The target was L antigen family member 3 from Anthoathecata, possibly a single domain of the protein. Its site was a largely helical surface with an adjoining loop, and the binder was a 119-residue nanobody. All structures and binding effects described here were predicted by computation, and none was measured.

Target sequence: MEDKLFIYELELNVPFPTQRYAEIAYNTLRVDKEPSRGGCRKTISVNKCILTIALKAKEARVLRTASNSIFDHLSLIIETIDRFGPQVSSNS

Starting nanobody: EVQLVESGGGLVQPGGSLRLSCAASGRTSSIYAMGWFRQAPGQEREFVALIFWKAGTTDYSDSAKGRFTISRDNAKNTVYLQMNSLKPEDTGVYFCAAFAVSRTISYYWGQGTQVTVSS

Predicted complex (target, then binder):
Amino acid sequence: MEDKLFIYELELNVPFPTQRYAEIAYNTLRVDKEPSRGGCRKTISVNKCILTIALKAKEARVLRTASNSIFDHLSLIIETIDRFGPQVSSNS
Amino acid sequence: EVQLVESGGGLVQPGGSLRLSCAASGRTSSIYAMGWFRQAPGQEREFVALIFWKAGTTDYSDSAKGRFTISRDNAKNTVYLQMNSLKPEDTGVYFCAAFAVSRTISYYWGQGTQVTVSS
């Protein structure tokens, strides 16, 4: 019912090399709070190696801000995994 | 700024257990993730374990998986590495590391603590 007020939408489908990495990103990203005042809704799910992030907003400006925040956090998670996680090299 | 102090290293027999601690101080609210690395003489530093501070999500190297557990105590700003079923190959200096995010991204390292697994 209230979804009619949230007419601006964005969906991201982010493939990861492994299900483990997708789940790390999911569990880490889902603890972030939604933007204040409730002008944006965020739904995050993971299926196998694909992380899906759906954003809905009442205004285009709010969607743009929320999506930029999601991109920044996703980049930070990926950099963390890259710096700390198992190093993927050509051969062992 | 974040300061990291490791403790808990020592000499242990093969098959034994050891628990490392890393206490963080300073601007700990900027910590995004913490982890453990180790370095044997003549080897490059290698990843052991990672924990995302807020989410509690963990990851491990293949050699650590199933034997080592990383955890945190939010009240003490401390991360732990429980090491079980230790092998001589686990011998090395264990470094705590922190990935901190503020205006910039910064990495902090502790001084390291020696772990020796020997008969």

Numbering ran sequentially along each chain, not by an antibody scheme. At the start, binder F37, F47, L50, A97 and F99 surrounded target F84, while binder F52 lay against target I24, T28, I77 and T80. Binder D59 formed a salt bridge with target R20, and binder T57 and Y107 hydrogen-bonded to target T28 and E79, respectively. Each nanobody mutant was built on and compared with the reference, the best design up to that point.

The Y32P/L50V mutant's predicted engagement with the target faded sharply. Y32 in CDR1 had rested on target L76 and T80, and L50 in CDR2 on target T80 and F84. Both replacements offered less nonpolar surface, and proline may also have distorted its loop. The mutant could not be placed reliably, so its contacts were unknown.

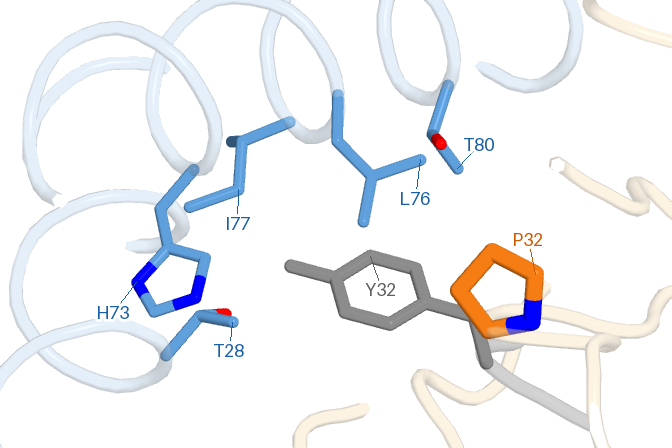
Y32P is shown near target H73, L76 and T80, with the old side chain gray, the new one orange and target residues blue. The close-ups each come from a single predicted structure, whose polar contacts are dashed; only those that persist from model to model count as bonds in the text.

With A33I, modelled binding deteriorated greatly versus the reference. A33 in CDR1 had only grazed target T80, and no dependable arrangement emerged with isoleucine. The light contact probably did not mean there was room for a larger, branched side chain.

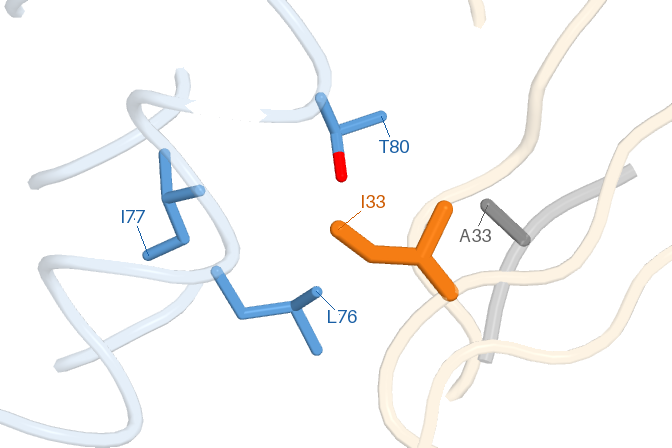
A33I is shown with target L76, I77 and T80.

For A55S/S106L, binding was predicted to weaken. A55 in CDR2 had sat against target T28 and V31, whereas S106 in CDR3 had no lasting contact. Serine may have suited the nonpolar V31 less well, but the mutant's placement was uncertain and neither change was tested alone.

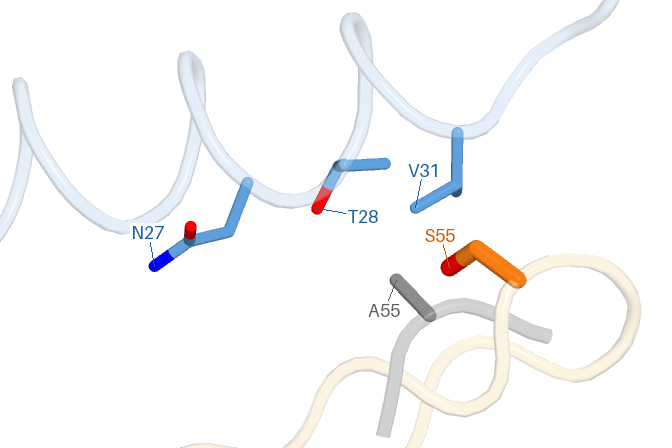
A55S is shown with target N27, T28 and V31.

The computed consequence of L50Y/F52R was much poorer binding. These CDR2 residues had covered a mostly hydrophobic stretch, from target I24 across I77 and T80 to F84. No trustworthy complex resulted. Tyrosine may have crowded this patch, and arginine would have brought a charge that was costly to bury.

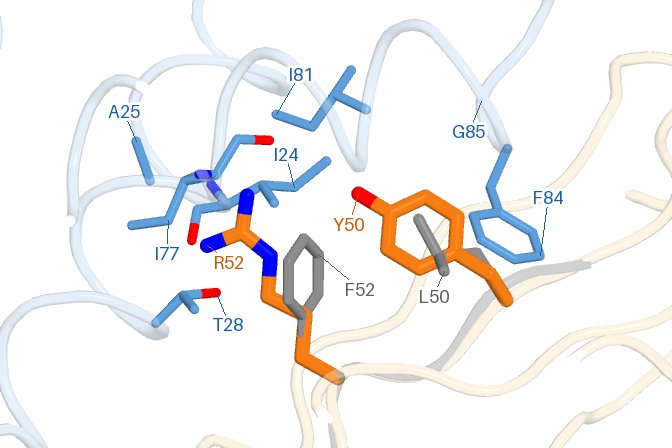
L50Y/F52R is laid onto the reference's pose, near target I24, T28, I77 and F84.

I105T was predicted to bind more tightly than the reference and replaced it. In CDR3, isoleucine had just brushed target E79, and threonine brushed both L76 and E79. A smaller, polar side chain plausibly sat better beside the glutamate, though such faint contacts explained little of the gain.

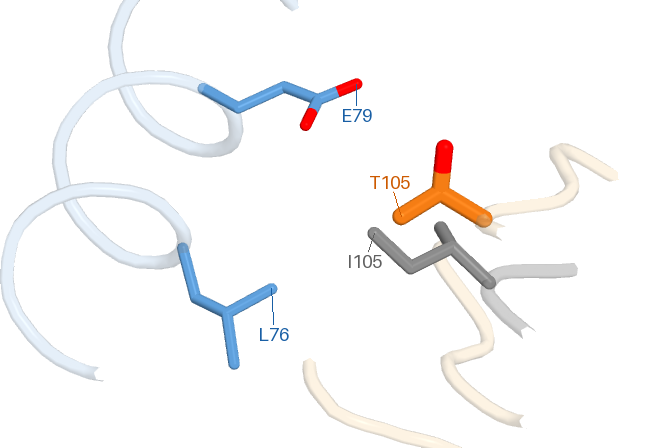
I105T is shown with target L76 and E79.

The F52W/F99W mutant's modelled engagement fell steeply. F52 had bridged target I24 and T28 to I77 and T80, and F99 in CDR3 had met target L76, E79, T80 and F84. The mutant found no convincing position. Tryptophan preserved aromatic character, so excess bulk at one or both sites was a likely cause.

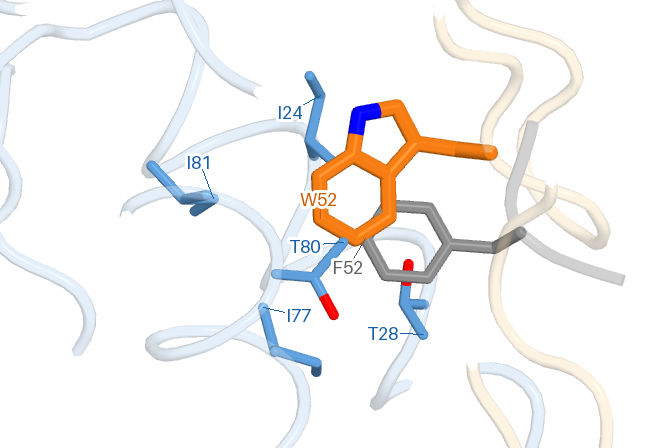
F52W is shown with target I24, T28, I77, T80 and I81.

With Y32I/D59E, predicted binding dropped far below that of the reference. Y32 had leaned on target L76, and D59 in CDR2 had touched target I24 while pairing with R20. The new contacts could not be established. Isoleucine gave up the ring and hydroxyl, and glutamate carried the same charge farther out; either could have spoiled the fit.

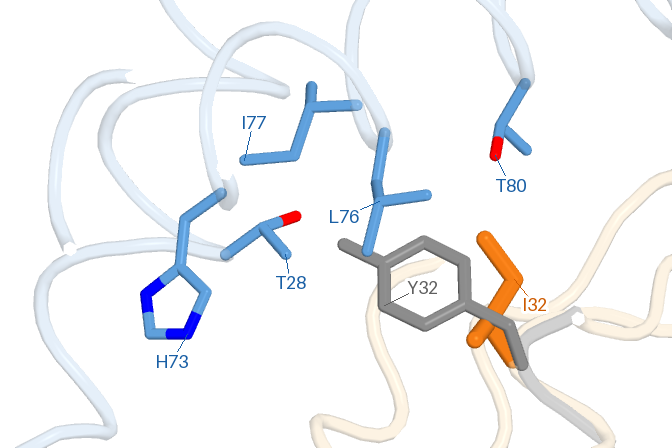
Y32I is laid onto the reference's pose, near target H73, L76 and T80.

For A97W/T105Y, binding was expected to deteriorate severely. In CDR3, the small A97 had lined the space around target F84, and T105 had lightly touched target L76 and E79. Large rings may not have fitted at one or both positions, although no reliable structure was available to show a clash.

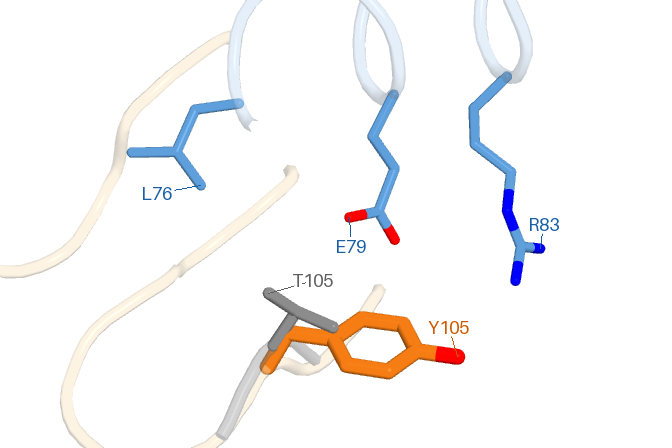
T105Y is laid onto the reference's pose, near target L76, E79 and R83.

The effect of A97I/A98P was a large loss of predicted binding. I97 still met target F84, but P98 lost alanine's marginal contact with it. The nanobody shifted, and the hydrogen bond from binder T57 to target T28 disappeared. Added bulk or a constrained backbone at the base of CDR3 may therefore have disturbed distant parts of the interface.

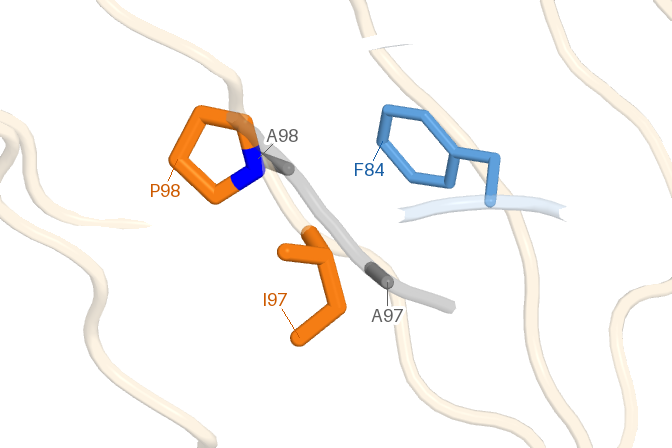
A97I/A98P is shown with target F84.

F99L/R103G bound more tightly in the prediction and became the reference, with I105T retained. Leucine kept phenylalanine's contacts with target T80 and F84 but gave up L76 and E79. Position 103, also in CDR3, had no persistent contact before or after. Elsewhere, binder Y32 gained both a hydrogen bond and close contact with target H73. A smaller residue at 99 or a more flexible loop may have let the nanobody settle, but the two effects were not separated.

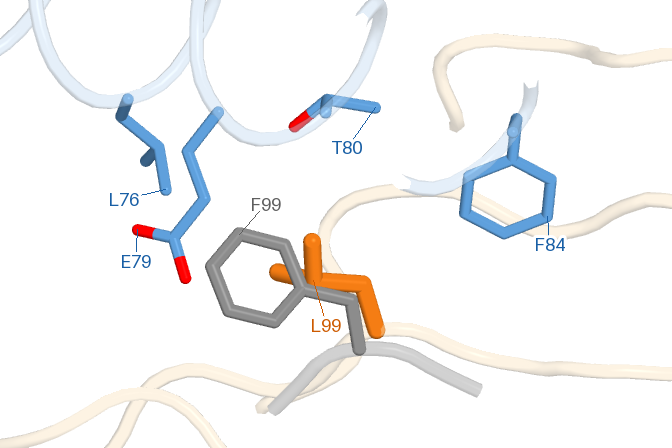
F99L is shown with target L76, E79, T80 and F84.

The A55R/Y107H mutant's computed engagement declined markedly. R55 kept contact with target T28 but lost V31. In CDR3, H107 lay against target R83 and F84 without tyrosine's hydrogen bond to E79. A long, charged residue seemed a poor substitute for alanine beside V31, although histidine could also have contributed.

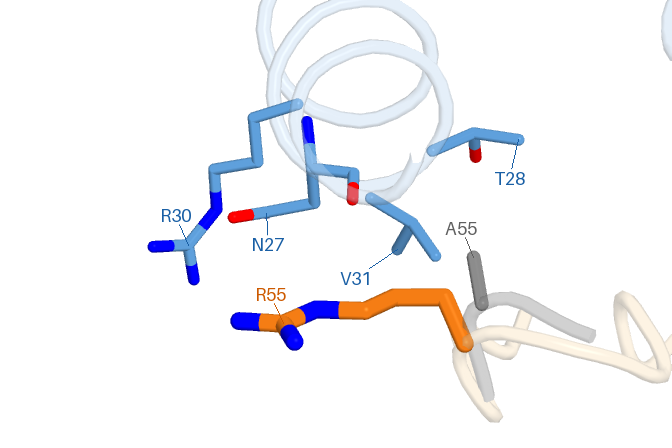
A55R is shown with target N27, T28, R30 and V31.

With Y107Q, predicted binding held about steady, and the change was not kept. Glutamine exchanged the hydrogen bond to target E79 for one to R83 and stayed against that arginine, which binder L99 now also reached. Neither the ring nor its bond to E79 appeared essential, perhaps because the new contacts compensated.

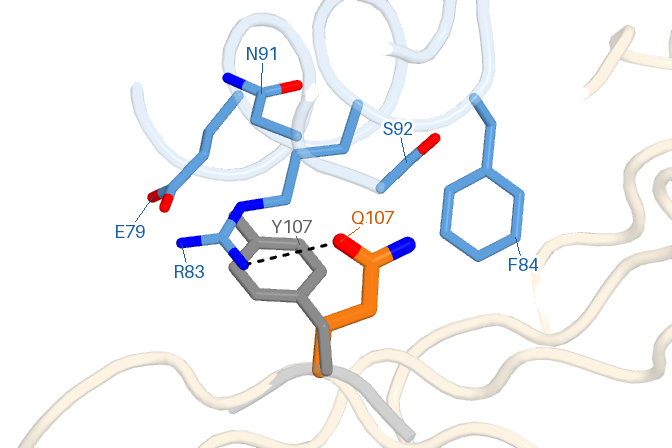
Y107Q is shown with target E79, R83 and F84.

For T58I/Y107M, modelled binding improved, and both changes entered the reference. In CDR2, I58 lost threonine's slight contact with target I24. M107 gave up the hydrogen bond to target E79 and lay along R83 and F84. Flexible, nonpolar methionine may have fitted the arginine's carbon chain and the neighbouring ring. However, histidine had reached the same residues in a much poorer mutant, and an indirect effect of I58 remained possible.

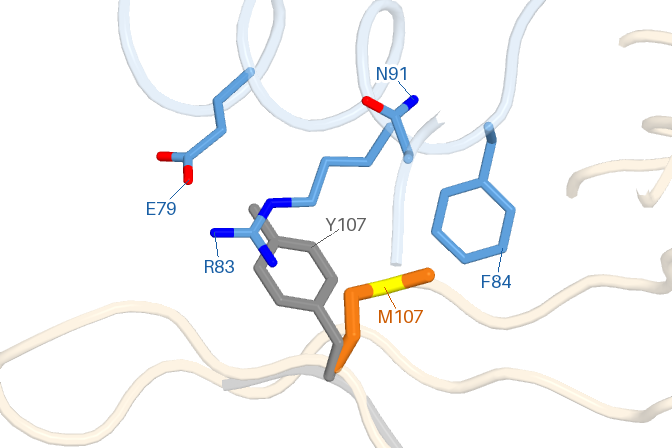
Y107M is shown with target E79, R83 and F84.

The predicted result of F52Q/V101M was far weaker binding. Q52 hydrogen-bonded to target T28 but abandoned I24, I77 and T80, and binder A55 lost target V31. M101 in CDR3 met target L76, as valine had. The contacts suggested that a polar bond could not replace the ring's hydrophobic coverage, though F52Q was not isolated.

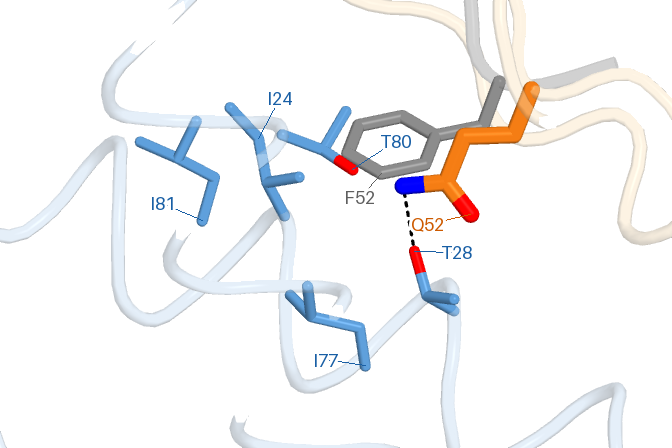
F52Q is shown with target I24, T28, I77 and T80.

K54S was computed to bind about as tightly as the reference and was not carried forward. Neither side chain at this CDR2 position engaged the target consistently, which fitted the small consequence of removing the charge.

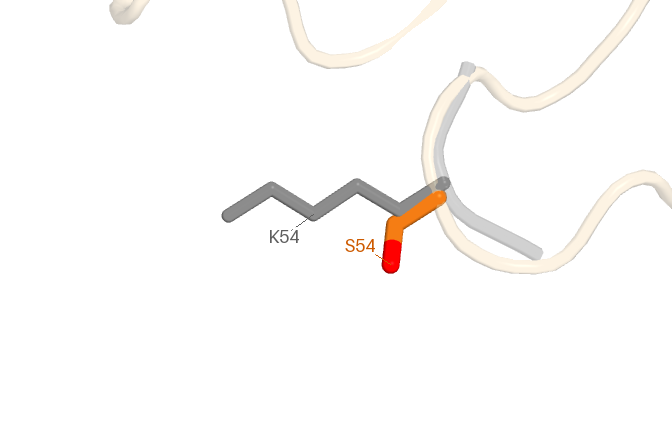
K54S is shown with no target residue near enough to be drawn.

The T57S mutant's predicted engagement weakened, leaving the reference in place. Serine preserved the hydrogen bond from CDR2 to target T28 but lost contact with I24. Threonine's methyl group therefore appeared to contribute alongside its hydroxyl.

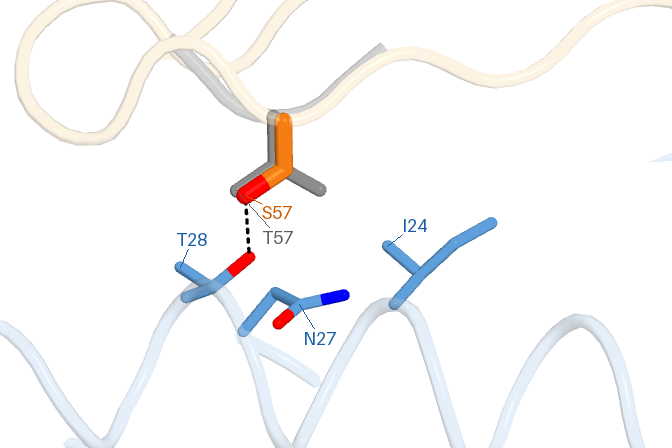
T57S is shown with target I24, N27 and T28.

The best design overall was T58I/F99L/R103G/I105T/Y107M. It had a confidently modelled interface and was predicted to bind far better than the start.

Final nanobody: EVQLVESGGGLVQPGGSLRLSCAASGRTSSIYAMGWFRQAPGQEREFVALIFWKAGTIDYSDSAKGRFTISRDNAKNTVYLQMNSLKPEDTGVYFCAALAVSGTTSMYWGQGTQVTVSS

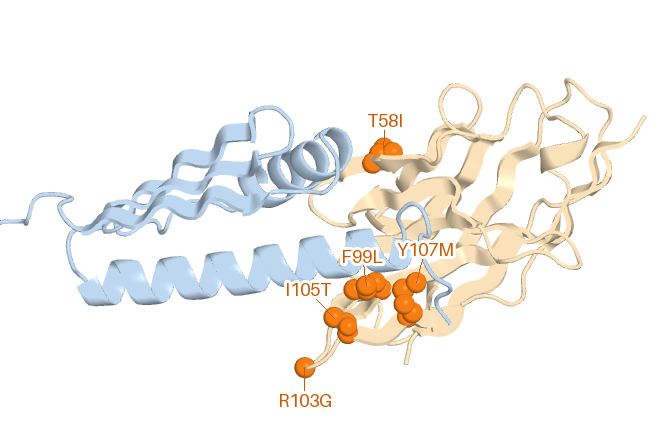
The final complex is shown with the target pale blue, the binder pale orange and the side chains changed from the start as orange spheres.

The predictions favored a closely fitted hydrophobic centre. Binder F37, F47, L50, A97, L99 and M107 enclosed target F84, with a small residue at 97 and nonaromatic, nonpolar ones at 50, 99 and 107, although L99 and M107 each arrived with a second change. Phenylalanine at binder 52 covered target I24, T28, I77 and T80, alanine at 55 fitted beside target V31, and valine at 101 met target L76.

Around that centre, they favored polar side chains of suitable reach: binder Y32 for target H73, T57 for target T28 and I24, and D59 for target R20. In the final model, binder D62 also paired with R20, despite the like charge of binder K65 nearby, and binder T105 hydrogen-bonded to target E79 and R83.

They disfavored isoleucine at binder 33 and loss of the methyl group at 57. On the less direct evidence of paired changes, they also argued against proline at 32 or 98, greater bulk at 50, 52, 97 or 99, and polar or charged replacements at 52 or 55.